Scientist: The target is an HTH tetR-type domain-containing protein: MNKQSLRDIKREATAQALADAAFELALERGLDGFVVEDVVQRAGYSRRTFANHFSCKEEAVAAAAVTFIGMDEAEGLLADLPESTTLLEVLHQLMRTQLTAELLRKMRELVSLSKRHPTLEPFILSIFHRLQSTAQETLGDLFHGRYPQEYSHLLVGAVYGAVLPVVDGSLNVQLPGQAASETPGAITFDQYLDKTFGYLRNGF

The starting minibinder is: SEEVERLLDELVRALRRALRTDDPDEALEIYAEAVERYDEVAERVPMSEEERRRAERLLRYTRRQVARKLAQ

In silico complex, binder last:
Amino acid sequence: MNKQSLRDIKREATAQALADAAFELALERGLDGFVVEDVVQRAGYSRRTFANHFSCKEEAVAAAAVTFIGMDEAEGLLADLPESTTLLEVLHQLMRTQLTAELLRKMRELVSLSKRHPTLEPFILSIFHRLQSTAQETLGDLFHGRYPQEYSHLLVGAVYGAVLPVVDGSLNVQLPGQAASETPGAITFDQYLDKTFGYLRNGF
Amino acid sequence: SEEVERLLDELVRALRRALRTDDPDEALEIYAEAVERYDEVAERVPMSEEERRRAERLLRYTRRQVARKLAQ
Repeated sequence: MNKQSLRDIKREATAQALADAAFELALERGLDGFVVEDVVQRAGYSRRTFANHFSCKEEAVAAAAVTFIGMDEAEGLLADLPESTTLLEVLHQLMRTQLTAELLRKMRELVSLSKRHPTLEPFILSIFHRLQSTAQETLGDLFHGRYPQEYSHLLVGAVYGAVLPVVDGSLNVQLPGQAASETPGAITFDQYLDKTFGYLRNGF
Repeated sequence: SEEVERLLDELVRALRRALRTDDPDEALEIYAEAVERYDEVAERVPMSEEERRRAERLLRYTRRQVARKLAQ
């Protein structure tokens, strides 16, 4: 391993640590209750290092979602699936494995923070847009261009659109790890995903 | 080619191993070995653009797992 590769890994690890620290502080103290110095103290870095990765604490808080959502597992999943597996089937499997209790709770808390702190909203929207674009590009590459770009865009957009109302509370769905008593009358997140992908598979 | 296909399978297995481990040093070693294997094959065997992009993507994802474990 050369020094350049190790430097790239450490840079990426640093960004993740700073984003996580900013998110934790925002949950503990609210967005107005801490400054960048608090973030770097918790993460074990300097203000200069923070500035190399983020323009403000709000950007770092929003970036915490990126560290949890990636296509890392998609390649491994595809290797075990039949060659005939469709993009829709891969998305369904990815959502079942990627949308953990921890991730969904963090996304819900991030959305809740943005309702109280409007300065956070543009960064959250930017992050969600980048996640969708990244998923579209990666899935297109994974399927070797088998699907037109608009097909991948539509499916990825539909999946994110299905998840957002669960995260913002517009739909009464029991998240993984929630007690059933907290969500009377709710279906589970797994049931919700199966239902949603049923709609996508069958069309409207 | 068969050699490029074998490389891609090796890179997928490397990513899976990196995903399963909790040890950042083990993940780093997995990544280093994967990079070495990629460089060896890429030097000798022509790769299509698709094959190169996939191999590089698998290496990038394995690197991210190392970074995640180091950040914890």

Colleague: Every structure and binding effect discussed here is computed, not measured.

Scientist: The first trial is A71S, in helix 3, where the binder's Ala71 rests against the target's Ala13. Will it let the binder engage more strongly?

Colleague: No, less strongly, by prediction. No reliable binding pose emerges, so there are no new contacts to read. A hydroxyl may suit this nonpolar spot poorly.

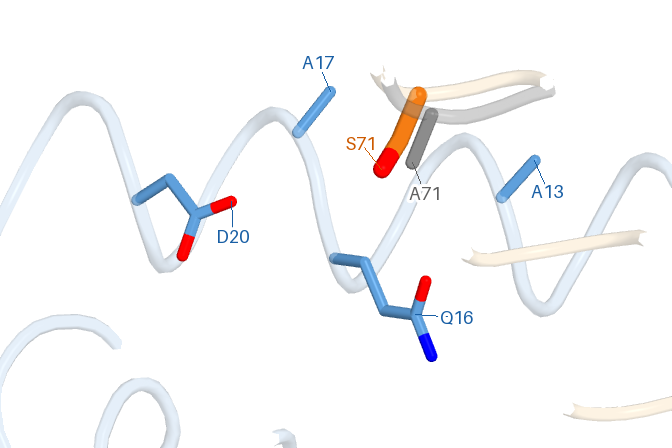
A71S near target Ala13, Gln16, Ala17 and Asp20, with the old side chain gray, the new one orange and target residues blue. In every panel, a dashed line is a polar contact in that particular model; a bond that most other predictions lack is treated as absent in the text.

Scientist: In helix 3, Glu50 touches target His144 and Gln65 hydrogen-bonds to target Asp72. True or false: E50L+Q65R would cost some binding.

Colleague: False; predicted binding improves, and both changes carry forward. Leu50 lies against target Asp141 and His144, while Arg65 forms salt bridges with target Asp72 and Glu73, though binder Arg64 loses its bridge to Asp72. Shedding a negative charge and adding a positive one probably suits this acidic surface, but neither change can be credited alone.

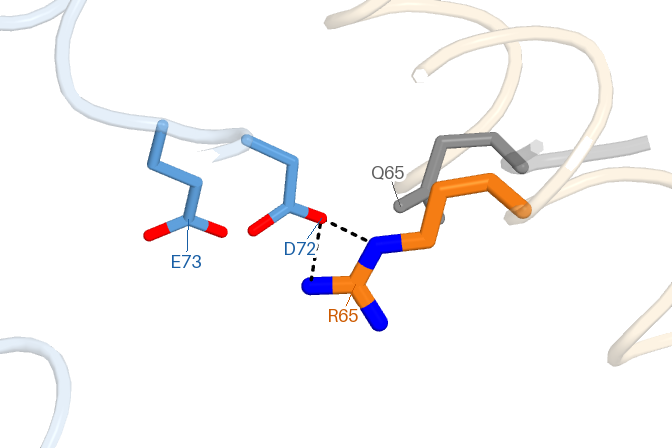
Q65R beside target Asp72 and Glu73.

Scientist: Arg57, in helix 3, bridges the target's Glu75 and Asp141 and touches its Thr138. What's the binding verdict on R57K?

Colleague: Unfavorable: much weaker predicted binding than the best design so far, with no dependable pose. Lysine keeps the charge, so arginine's reach and broad guanidinium group are probably needed to span both carboxylates.

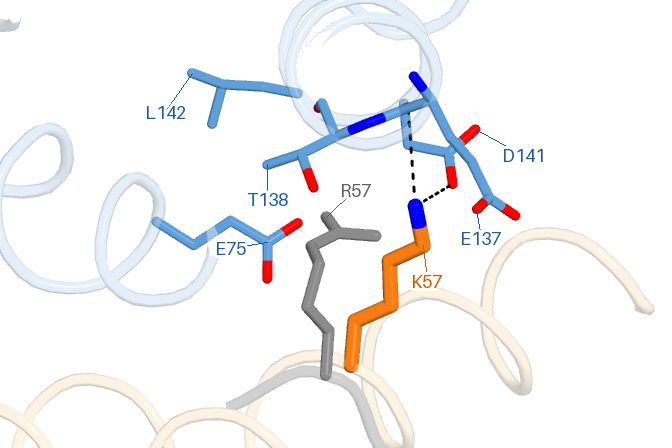
R57K among target Glu75, Glu137, Thr138 and Asp141.

Scientist: Leu15, in helix 1, only grazes target Asp72, while Leu50 contacts target Asp141 and His144. Will L15F+L50Q strengthen binding?

Colleague: No, it is expected to weaken. Phe15 settles against target Asp72 and Glu73, but Gln50 keeps no stable contact. The packing lost at position 50 may outweigh anything the ring adds.

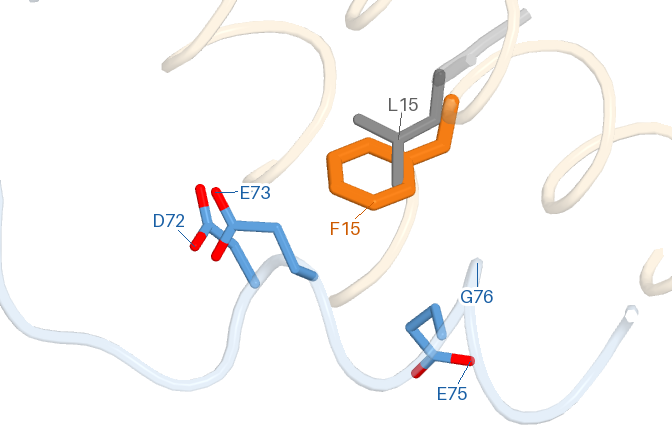
L15F near target Asp72, Glu73, Glu75 and Gly76.

Scientist: In helix 3, Arg53 pairs with target Asp141, and Arg54 with target Glu75. True or false: R53L+R54E would cost binding.

Colleague: True, predicted binding falls sharply, and the binder cannot be placed reliably. Both salt-bridging side chains are gone, and Glu54 would probably repel target Glu75, though each change's share is unknown.

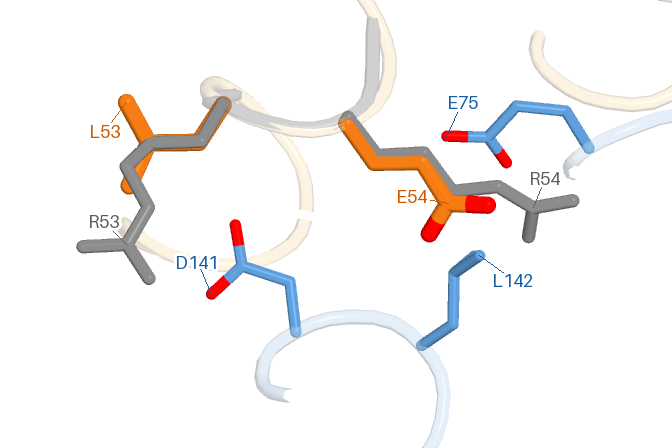
R53L+R54E laid onto the earlier design's pose, near target Glu75, Asp141 and Leu142.

Scientist: In helix 1, Leu15 brushes target Asp72, while Arg16 bridges to target Asp80 and hydrogen-bonds to the backbone of target Gly76. What's the verdict on L15Y+R16Y?

Colleague: Unfavorable: weaker modelled binding. The binder shifts, with Tyr15 hydrogen-bonding to target Glu75, Tyr16 to the backbone of target Leu142, and both rings touching that leucine. These contacts apparently don't repay the loss of the Asp80 salt bridge and some of the earlier packing.

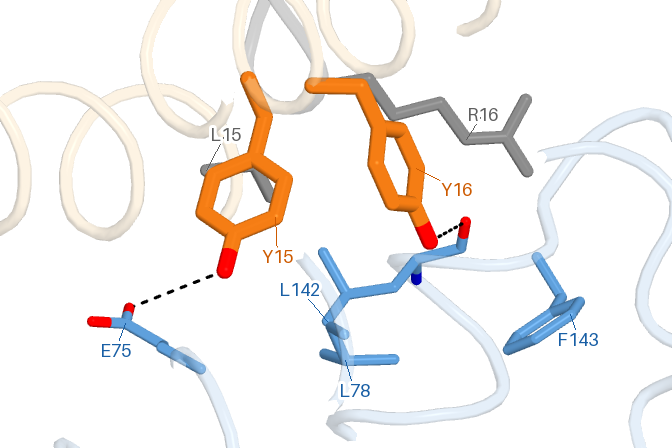
L15Y+R16Y near target Glu75, Leu78, Leu142 and Phe143, with the old binder laid onto the new pose.

Scientist: Val66, in helix 3, sits against target Ile9. Will V66E give a stronger hold?

Colleague: No, a far weaker one is predicted, without a convincing pose. Glutamate likely spoils a hydrophobic contact, since burying a charge against isoleucine is costly.

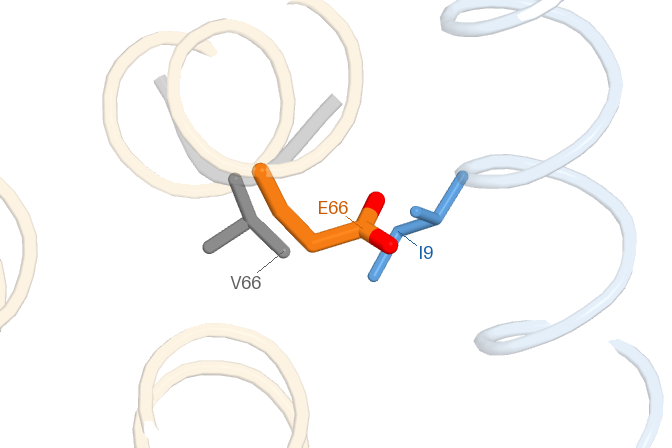
V66E laid onto the earlier design's pose, beside target Ile9.

Scientist: In the best design so far, Ala71 touches target Ala13 and Ala17. True or false: A71I would sacrifice some binding.

Colleague: False; computed binding improves, and the change is kept. Ile71 covers both alanines and reaches target Gln16, while binder Leu70 gains contact with target Ile9. Given serine's result, this spot seems to reward nonpolar surface.

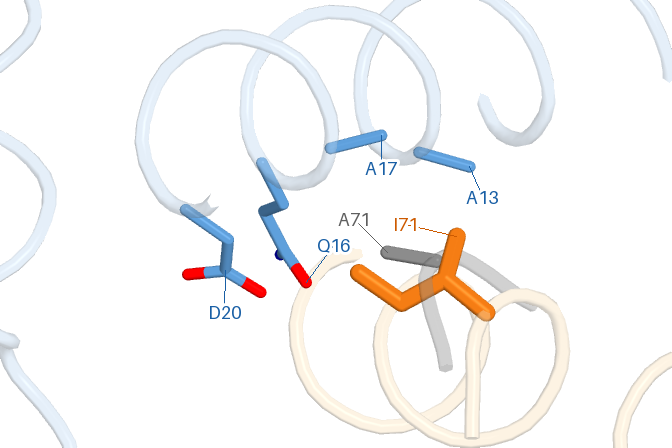
A71I beside target Ala13, Gln16, Ala17 and Asp20.

Scientist: Binder Leu15 now rests against target Asp72. What's the verdict on L15D?

Colleague: Unfavorable: far weaker predicted binding. Asp15 finds no lasting partner, and binder Val12, Leu19 and Tyr61 lose their packing on target Ala79, Glu73 and Glu75, respectively. Repulsion from this acidic stretch plausibly loosens helix 1.

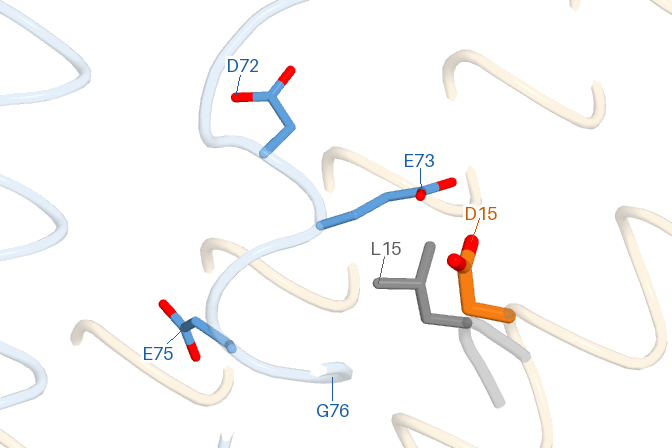
L15D near target Asp72, Glu73, Glu75 and Gly76.

Scientist: Ala32, in helix 2, touches target Met1, and Leu50 still meets target Asp141 and His144. Will A32H+L50Y tighten binding?

Colleague: No, it is predicted to be much weaker. His32 keeps Met1 and adds target Ser5, while Tyr50 keeps Asp141 but loses His144. Either larger side chain might fit awkwardly, but these modest differences don't explain so large a drop.

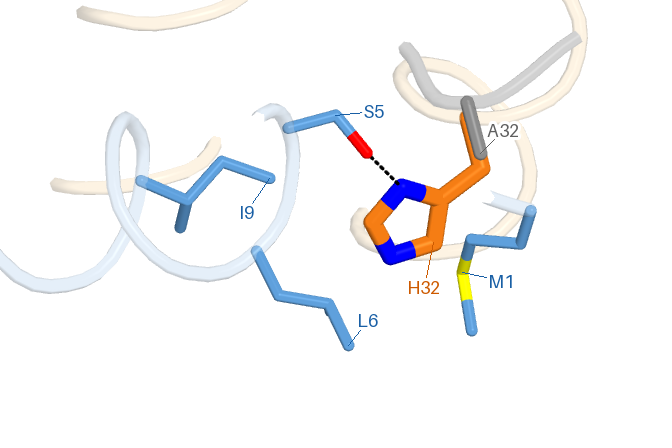
A32H near target Met1, Ser5, Leu6 and Ile9.

Scientist: L50F+L70P replaces that same Leu50, along with helix 3's Leu70, which leans on target Ile9. True or false: binding would suffer.

Colleague: True, and heavily, in the prediction; no trustworthy pose appears. Proline lacks the backbone hydrogen-bond donor a helix uses and may distort the end of helix 3. Phenylalanine could contribute too.

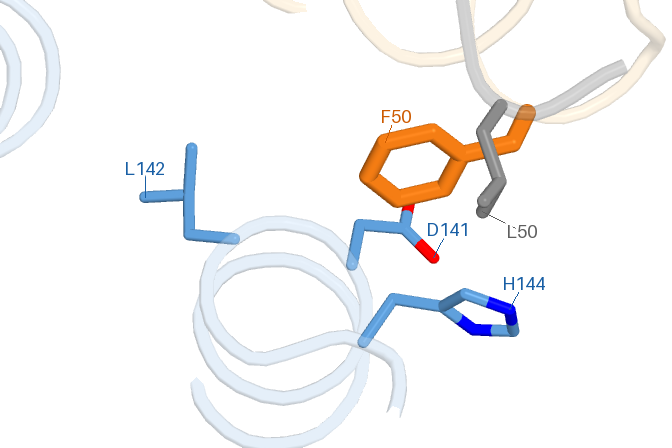
L50F laid onto the earlier design's pose, near target Asp141, Leu142 and His144.

Scientist: Leu28, in helix 2, contacts target Met1 and Ile9, and Leu50 remains on target Asp141 and His144. What's the verdict on L28V+L50I?

Colleague: Favorable: stronger predicted binding, making this the best design so far. Val28 keeps only Ile9, Ile50 retains both partners, and binder Arg53 and Arg57 now reach target Glu137, the latter through a salt bridge. The altered shapes may seat helix 3 better, though their effects can't be separated.

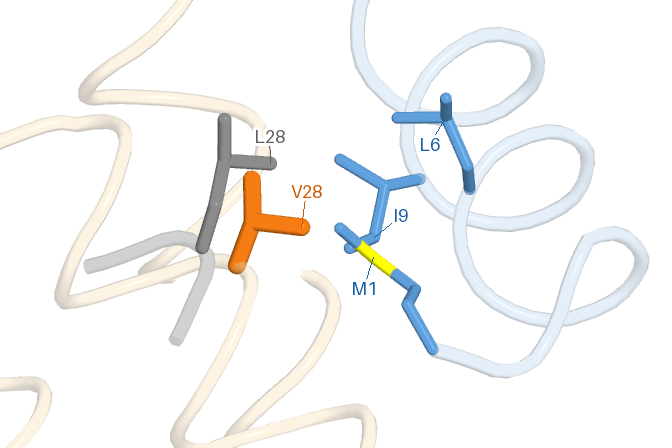
L28V near target Met1, Leu6 and Ile9.

Scientist: Binder Arg54 pairs with the target's Glu75 and touches its Leu142, while binder Leu70 meets its Ile9. Will R54N+L70M make the binder engage more strongly?

Colleague: No, less strongly, as modelled. Met70 retains Ile9, but Asn54 only skims target Asp141, Leu142 and His144. Binder Arg53 and Arg57 lose target Glu137, and Arg57 also loses a hydrogen bond to target Thr138. Removing Arg54's salt bridge seems the likelier cause, though it isn't isolated.

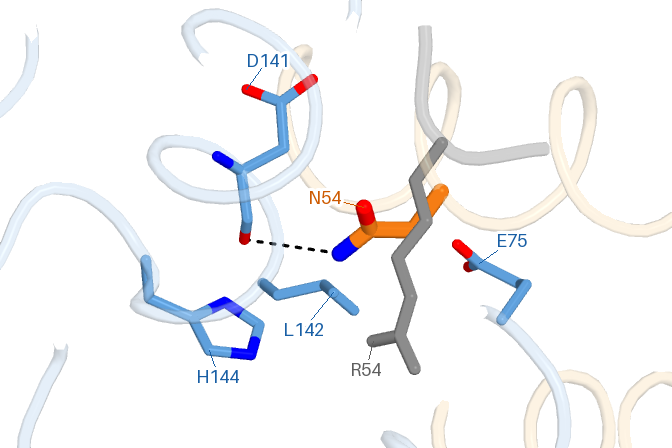
R54N among target Glu75, Asp141, Leu142 and His144.

Scientist: Binder Val28 touches target Ile9, and Ala67, in helix 3, nestles against target Glu12 and Ala13. True or false: V28I+A67L would cost binding.

Colleague: True, a large loss is predicted, with no well-defined pose. Position 67 may lie too close to the target helix to fit leucine, although Ile28 could also matter.

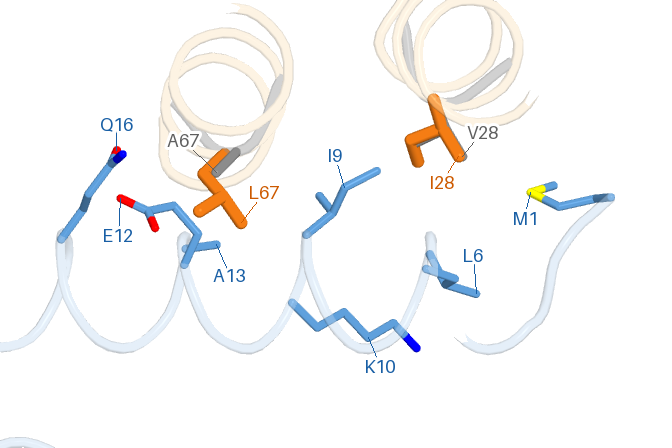
V28I+A67L laid onto the earlier design's pose, near target Met1, Ile9, Glu12 and Ala13.

Scientist: Binder Arg65 by now makes only glancing contact with target Asp72. What's the verdict on R65K?

Colleague: Indifferent: no real change in predicted binding, so arginine stays. Lys65 likewise just brushes Asp72, which suggests that either positive side chain serves at such a loose contact.

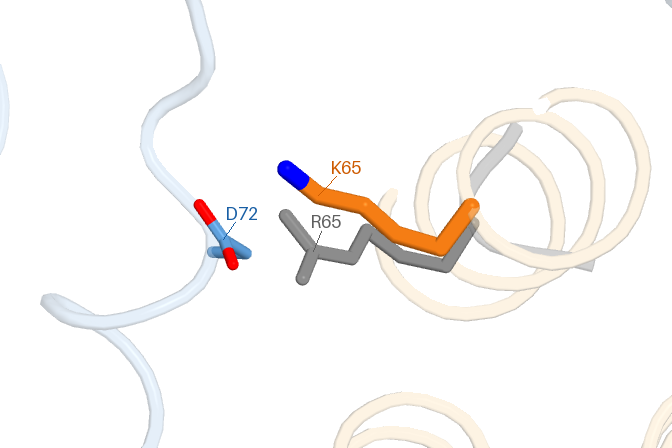
R65K beside target Asp72.

Scientist: Which design comes out best overall?

Colleague: The one carrying L28V+E50I+Q65R+A71I, predicted to bind far better than the start, with a confidently modelled interface: SEEVERLLDELVRALRRALRTDDPDEAVEIYAEAVERYDEVAERVPMSEIERRRAERLLRYTRRRVARKLIQ

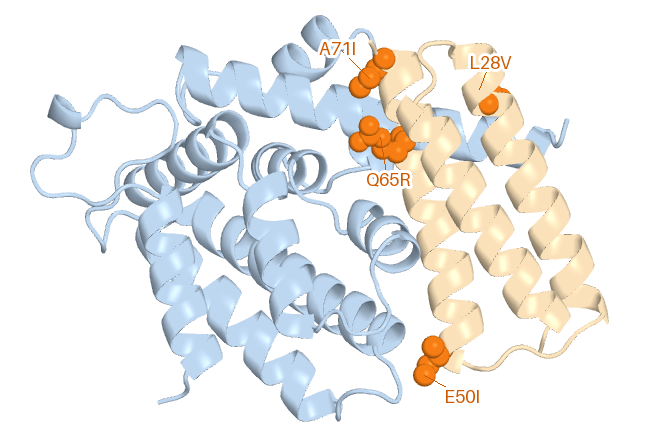
The final complex, with the target pale blue, the binder pale orange and side chains that differ from the start as orange spheres.

Scientist: What does this target want from a binder?

Colleague: The predictions favor arginines facing its acidic residues, mostly from helix 3. Binder Arg53, Arg54 and Arg57 together engage target Glu75, Glu137 and Asp141, and even lysine falls well short at 57. Binder Arg16, Arg63 and Arg68 pair with target Asp80, Glu12 and Asp20, respectively.

They also favor closely fitted nonpolar groups. Binder Val28, Tyr31, Val66 and Leu70 surround target Ile9, and Ile71 covers target Ala13 and Ala17. Binder Leu15, Leu58 and Tyr61 pack along the target's stretch from Met71 to Glu75. Leucine or isoleucine looks preferable at binder position 50, and a small residue at 67, though that evidence comes from paired changes.

The predictions argue against acidic residues at binder positions 15 and 66, and against serine at 71. Paired changes also caution against replacing Arg54, putting proline at 70, or adding aromatic rings at 15, 16, 32 or 50.